Editing a minibinder against an archaeal winged helix-turn-helix protein

A leucine on a loop, followed directly by two arginines, is the most distinctive residue of this site: a greasy side chain on a surface rich in positive charge. The target is a winged helix-turn-helix domain-containing protein from Archaea, possibly just one domain of it, and the binder is a helical minibinder of 79 residues. The structures and the effects on binding described here may be believable, but all are computed and none has been measured.

Target sequence: MGQAEVVNFLKKCEKPVTRKEIADGLNWDPIRVSRLLKDLLKGKDIDFIEHQRDEASKLVGYVLLRRTRFFFLVEGYGD

Starting binder: MLKKVGMTADEFEELADAVEKEMGYEVAFELEYYFDKMLKGKMSDEDRKKFRKLLDKILKRLKDEKARKLLLKIVKAFQ

The two are predicted to dock like this:
Amino acid sequence: MGQAEVVNFLKKCEKPVTRKEIADGLNWDPIRVSRLLKDLLKGKDIDFIEHQRDEASKLVGYVLLRRTRFFFLVEGYGD
Amino acid sequence: MLKKVGMTADEFEELADAVEKEMGYEVAFELEYYFDKMLKGKMSDEDRKKFRKLLDKILKRLKDEKARKLLLKIVKAFQ
């Protein structure tokens, strides 16, 4: 399943993080992580803030191709 | 300018937005993921097979004509 691992990773994060950062942290395929995040969003366990390409690139420190979602745990749902 | 493809970053984002609107966020993310790997020269043989299947799926279903022309630039460069 893998959802618990994503949640546990996000619990350790001090700020919202990208799909790639989650995948790198878990050493998993970003495509697998994407599907897990879809399920977690549907369950309302996580949410995201979206940054436009320029701002997102500044936040991660390299050039991104597109506006990018930064994920975080929803407070009060099992922190 | 995204070299070898004849596409600007804004044009790719426009393509990805159209794919997201018509086919969902996950398909648009997959396009971005594999396209980035193609641009960086980091595609394995399995990545190439998956990206070709993805491009075929998008080309069959994407209706927006401007976006289709942009997609064809990627298809041509990926050959």
């Amino acid at each position: 399943m893998g959802q618990a691992e994503v949640v546990n990773f996000l619990k350790k994060c001090e700020k919202p993080v990208t799909r790639k950062e989650i995948a790198d942290g878990l050493n998993w395929d970003p495509i697998r992580v994407s599907r897990l995040l879809k399920d977690l969003l549907k369950g309302k366990d996580i949410d995201f803030i979206e940054h436009q390409r320029d701002e997102a690139s500044k936040l991660v420190g390299y050039v991104l191709l597109r506006r990018t979602r930064f994920f975080f745990l929803v407070e009060g749902y099992g922190d | 300018m995204l070299k070898k493809v004849g596409m600007t970053a804004d044009e790719f984002e426009e393509l990805a937005d159209a794919v997201e609107k018509e086919m969902g966020y996950e398909v648009a993310f997959e396009l971005e993921y594999y396209f980035d790997k193609m641009l960086k020269g980091k595609m394995s043989d399995e990545d190439r097979k998956k990206f070709r299947k993805l491009l075929d799926k998008i080309l069959k279903r994407l209706k927006d004509e401007k976006a289709r022309k942009l997609l064809l630039k990627i298809v041509k460069a990926f050959q």

In the starting model, two binder helices meet the target. On helix 1, D10 and E13 form salt bridges with target R53, while D17 and E20 each pair with both R66 and R67 of the target loop. Binder A16 lies against target R66 and makes a backbone hydrogen bond to it. Target L65 is surrounded by binder F12, from helix 1, and by E32, D36 and L39, from helix 2.

Elsewhere on helix 2, Y25 meets target R19 and R69, E26 pairs with target K38, and F29, E30 and Y33 cover a helical patch around target P30 and I31. Each round is compared with the best design so far, called the reference, and edits always refer to binder residues.

1. E26->Q is predicted to be neutral. The glutamate, on helix 2, rests against target K38 and forms a salt bridge with it, whereas the glutamine hydrogen-bonds to target S34 instead. The two side chains are nearly the same size, and one polar contact seems to be exchanged for another of similar worth in this setting. The starting design remains the reference.

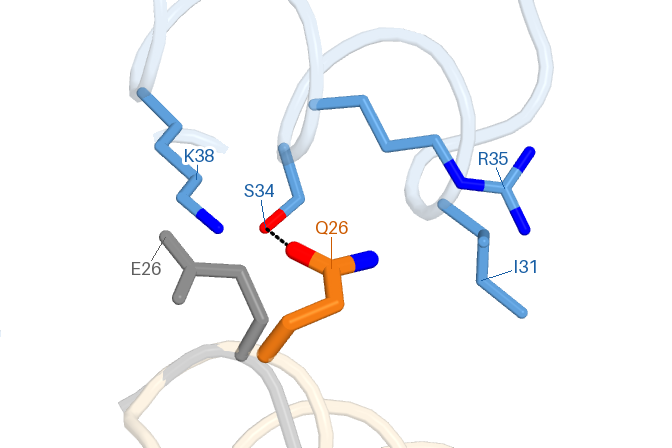
The E26->Q edit, with the old side chain in gray, the new one in orange, and target I31, S34, R35 and K38 in blue. Each close-up shows one of several predicted models, with close polar atoms joined by dashes; the discussion ignores those that don't recur across predictions.

2. Y33->L leaves the modelled interaction about as strong as before. Leucine covers target P30 and I31 from helix 2, as the tyrosine does, although binder E26 no longer lies against target K38. Proline and isoleucine offer a nonpolar surface, which apparently has no particular need for an aromatic ring or a hydroxyl. The edit is not kept.

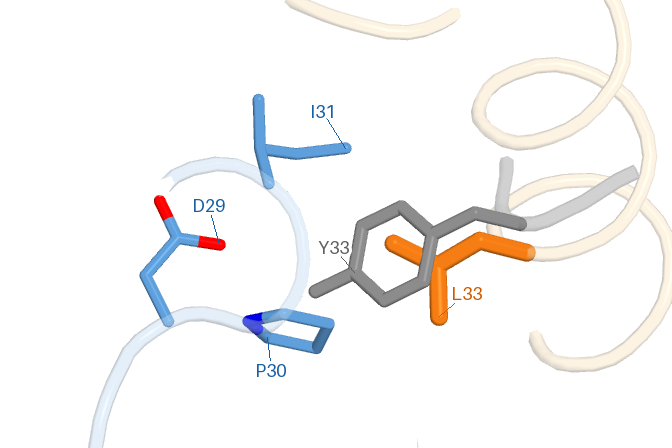
Y33->L shown beside target D29, P30 and I31.

3. D17->L is inferior by the score. On helix 1, the aspartate bridges target R66 and R67, while leucine can only lean on R67. Binder A16 also loses its backbone hydrogen bond to target R66, and binder L39 leaves target L65. Binder E32 picks up packing and a salt bridge with R66, but this seems too little to make up for removing an acid from between two arginines. D17 stays.

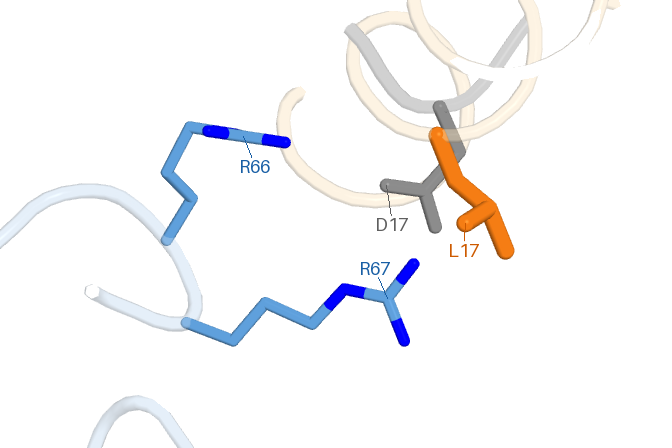
D17->L with target R66 and R67.

4. With A28->N, the modelled interaction gets weaker. This helix 2 position only grazes target R66, whether it holds alanine or asparagine, and the one other change is a new salt bridge from binder E32 to that arginine. The contacts do not explain the loss. Asparagine is much less comfortable in a helix than alanine, which is a possible cause, and the reference keeps its alanine.

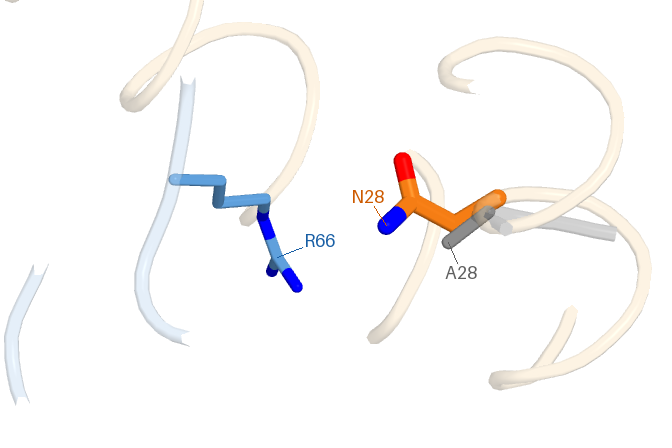
A28->N and the nearby target R66.

5. F12->H is predicted to be deleterious. Histidine still touches target L65 from helix 1, but binder D36 and L39 both lose contact with that leucine, while binder A9 gains a backbone hydrogen bond to target R53. The likely reading is that the larger, more hydrophobic phenyl ring helps organize the pocket around the target leucine, and that a polar imidazole does this less well. F12 is retained.

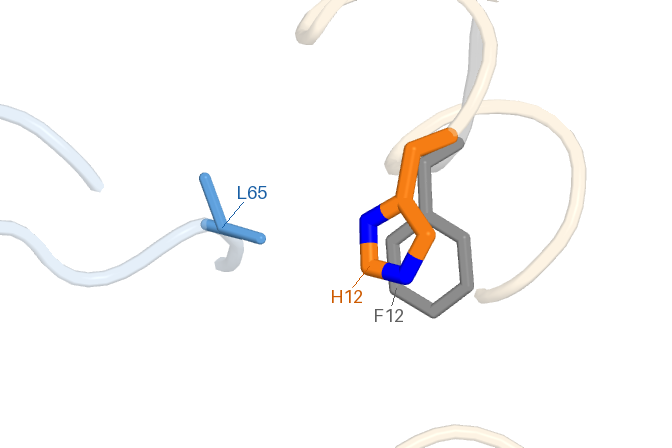
F12->H next to target L65.

6. D17->Y weakens the modelled interaction. The salt bridges to target R66 and R67 disappear, and the tyrosine merely brushes R67. Binder E32 comes to lie against R66, but binder A16 loses its backbone hydrogen bond, and binder E26 and F29 lose their packing against target K38 and S34, respectively. An aliphatic and an aromatic replacement have now both fallen short, which suggests that the carboxylate is what matters here. The reference is unchanged.

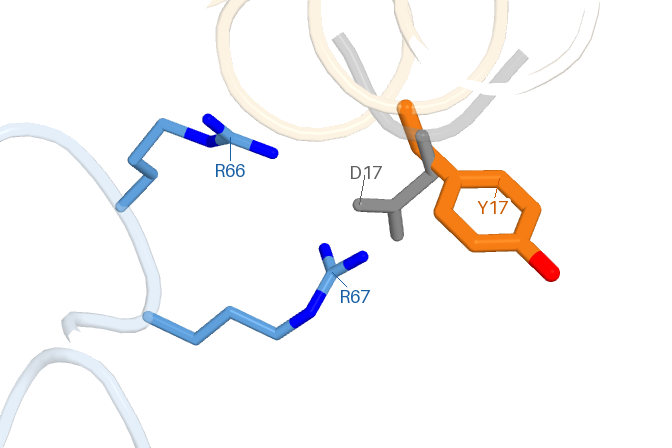
D17->Y alongside target R66 and R67.

7. E20->Y proves inferior by the score. One helical turn beyond binder D17, this glutamate pairs with the same target arginines, R66 and R67, whereas tyrosine makes only glancing contact with target R69. Binder E13 gains a salt bridge to target R67, and binder E32 and Y34 settle against target R66 and I31, respectively. Against that, the backbone hydrogen bond of binder A16 goes again, as does the packing of binder E26 on target K38. The loop appears to need an acid here too, and the edit is dropped.

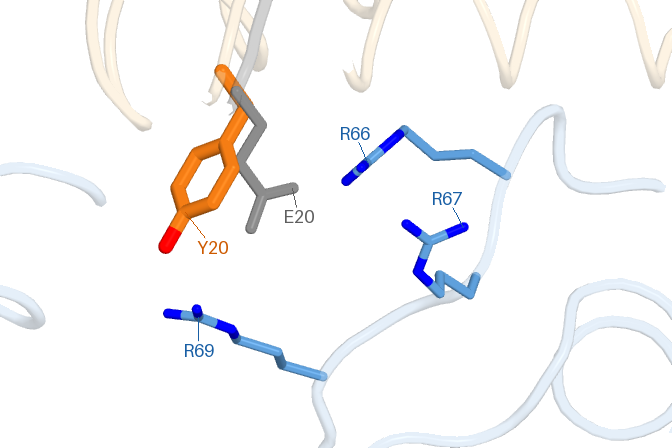
E20->Y with target R66, R67 and R69.

8. Y25->E is predicted to be beneficial. The tyrosine, on helix 2, lies against target R19 and R69 and hydrogen-bonds to R19. Glutamate keeps the contact with R69 and turns the hydrogen bond into a salt bridge. A full negative charge probably suits a place between two arginines better than a phenol does, even though binder E26 stops resting against target K38. The design with E25 becomes the reference.

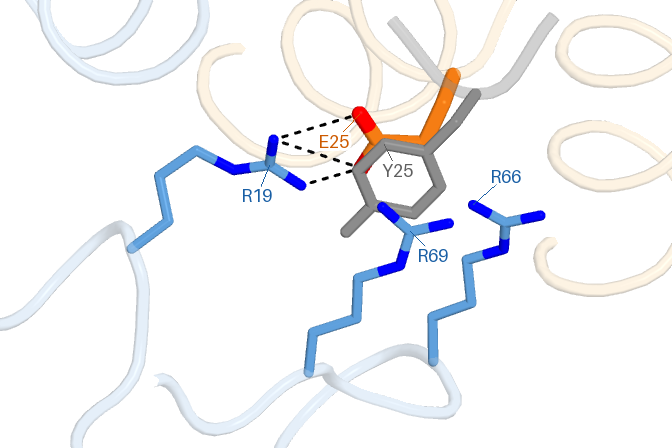
Y25->E among target R19, R66 and R69.

9. F35->L comes out level with the reference by the score. Both side chains reach target L65 from helix 2. Elsewhere, binder L2 joins in on that leucine and binder A9 touches target R53, while binder E20 loses its salt bridge to target R67. Either hydrophobic residue seems adequate here, with the surrounding gains and losses perhaps cancelling. F35 stays.

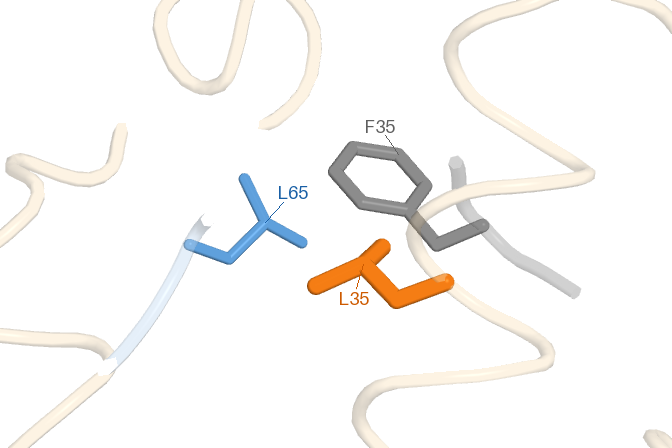
F35->L beside target L65.

10. E25->F makes the modelled interaction weaker. Phenylalanine lies against target R19 and R69, much as the original tyrosine does, but it can offer R19 neither a salt bridge nor a side-chain hydrogen bond. Binder E32 also slips off target L65. Together with round 8, this suggests that charge pairing is worth more at this position than laying a ring against the arginines. E25 is kept.

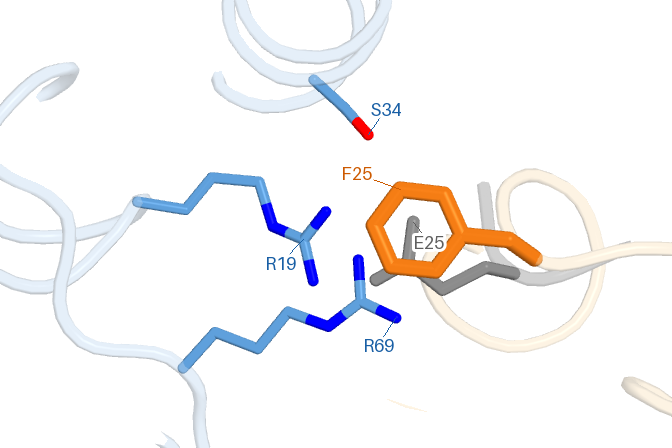
E25->F with target R19, S34 and R69.

11. E26->Q, now made in the design carrying E25, is superior by the score. The salt bridge to target K38 gives way to a hydrogen bond with target S34, and this time the glutamine also packs against the serine. Why does the result differ from round 1? The glutamate has already lost its packing against K38, so there may be less to give up, and an amide also avoids placing two acids side by side on the binder. Both reasons are inferences, but the predicted value of the edit clearly depends on its background. The reference now carries E25 and Q26.

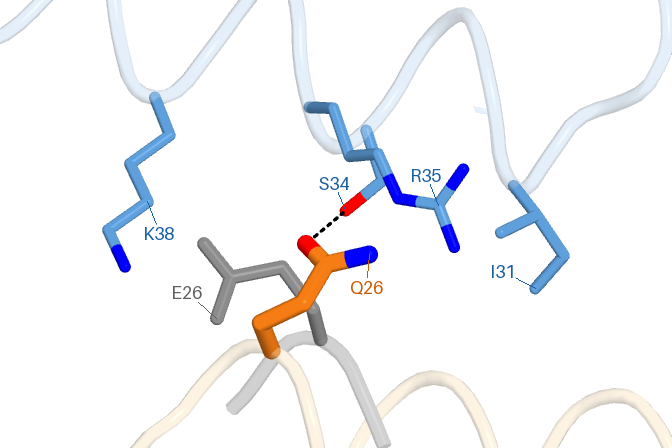
E26->Q shown with target I31, S34, R35 and K38.

12. D47->E is predicted to be neutral. The position lies on helix 3, and neither acid makes a lasting contact with the target. Adding a methylene while keeping the charge, away from the interface, would be expected to do little. The edit is not carried forward.

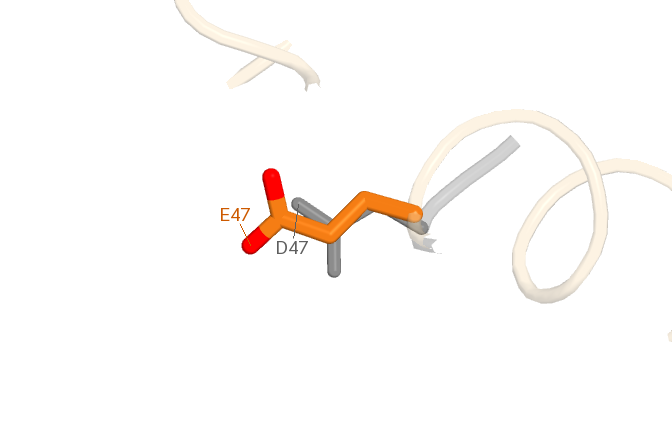
D47->E, with no target residue near enough to be drawn.

13. With Y33->V, the modelled interaction gets stronger. Valine keeps the contacts with target P30 and I31, and the packing around that isoleucine shifts, with binder Y34 arriving as binder F29 withdraws. A compact, branched side chain may let helix 2 sit more snugly on this nonpolar patch. Leucine is neutral in round 2, so simply removing the ring may not be enough, although that comparison comes from an earlier reference. V33 joins E25 and Q26 in the new reference.

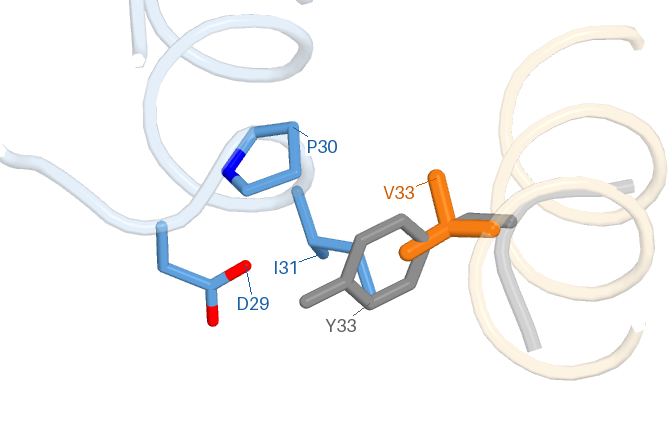
Y33->V next to target D29, P30 and I31.

14. E32->Q makes no appreciable difference to the score. The glutamate lies against target L65, whereas the glutamine only skims L65 and R66. Along helix 2, binder F35 gains contact with the target leucine as binder D36 loses it. The acid forms no salt bridge with the target in the reference, which may be why its charge is dispensable. The reference keeps E32.

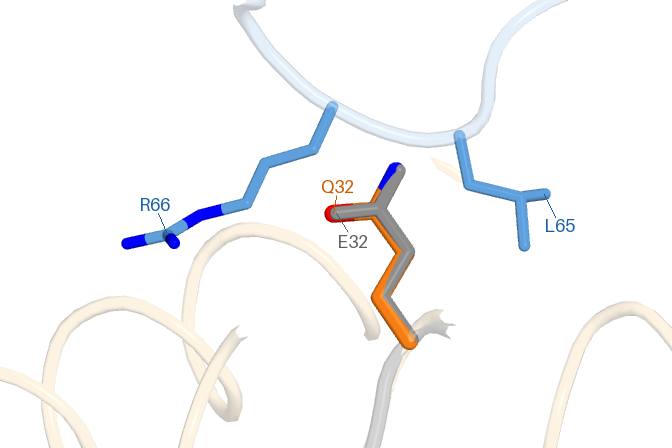
E32->Q near target L65 and R66.

15. A16->W is predicted to be strongly deleterious. Tryptophan still touches target R66, but the backbone hydrogen bond made by the alanine is gone, and the disturbance runs along helix 1. Binder F12 leaves target L65, binder D17 loses its salt bridge to target R66, and binder E20 trades target R67 for R69. Added packing from binder Q26 on target S34 and binder E32 on target R66 does not rescue the design. The bulky indole most likely props the helix away from the loop, where a methyl group allows a close approach. A16 stays.

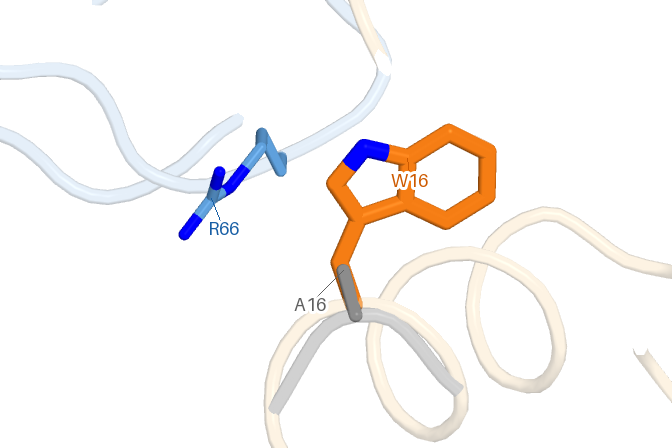
A16->W beside target R66.

16. D10->E leaves the modelled interaction essentially unchanged. Either acid forms a salt bridge from helix 1 to target R53, and the only addition is a contact between binder F29 and target K20. The long, flexible arginine can presumably accommodate both side-chain lengths. The edit is not adopted.

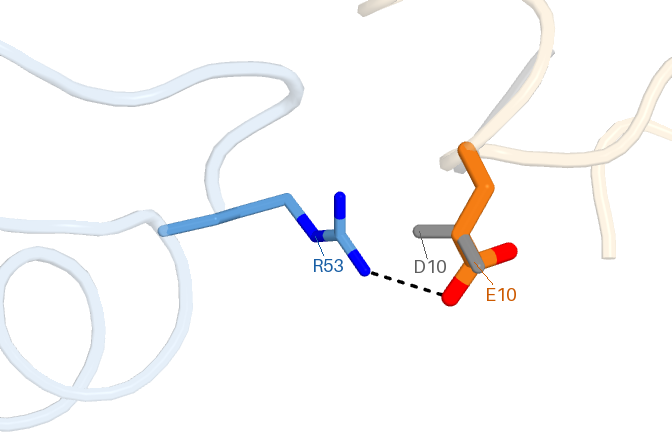
D10->E with target R53.

The best design is the reference established in round 13, which differs from the start by Y25->E + E26->Q + Y33->V. It is far superior to the starting binder by the score, and its interface is predicted with confidence.

Final binder: MLKKVGMTADEFEELADAVEKEMGEQVAFELEVYFDKMLKGKMSDEDRKKFRKLLDKILKRLKDEKARKLLLKIVKAFQ

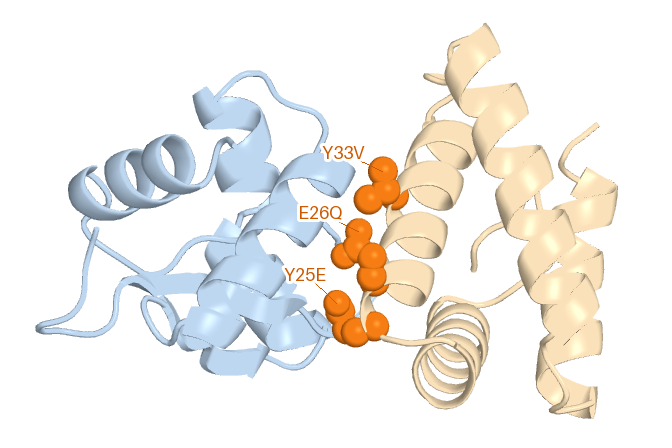
The whole final complex, with the target in pale blue, the binder in pale orange, and the side chains that differ from the start as orange spheres.

All three retained edits lie on helix 2, and helix 1 keeps its original contacts. In the final model, binder E25 forms salt bridges with both target R19 and R69, and binder Q26 hydrogen-bonds to target S34 and to the backbone of target I31. Binder V33 covers target P30 and I31, with binder Y34 also on the isoleucine. Binder F29 lies across target R19, P30 and S34, and binder E30 has acquired a salt bridge to target R35.

What the predictions favor against this target is, first, acids placed opposite its arginines. Binder positions 17 and 20 serve target R66 and R67, position 25 serves target R19 and R69, and positions 10 and 13 face target R53, with either acid acceptable at 10. Negative charge is not favored everywhere, however. An amide does as well at binder position 32, and does better at 26 once position 25 is a glutamate.

The predictions also favor well-fitted nonpolar side chains at two spots: phenylalanine at binder position 12 against target L65, and a compact valine at position 33 against target P30 and I31. Alanine is preferred at binder positions 16 and 28, though each is compared with only one alternative. The changes to avoid are hydrophobic or aromatic replacements for the acids at 17, 20 and 25, histidine at 12, asparagine at 28 and, above all, a bulky residue like tryptophan at 16, where helix 1 lies close against the target's arginine loop.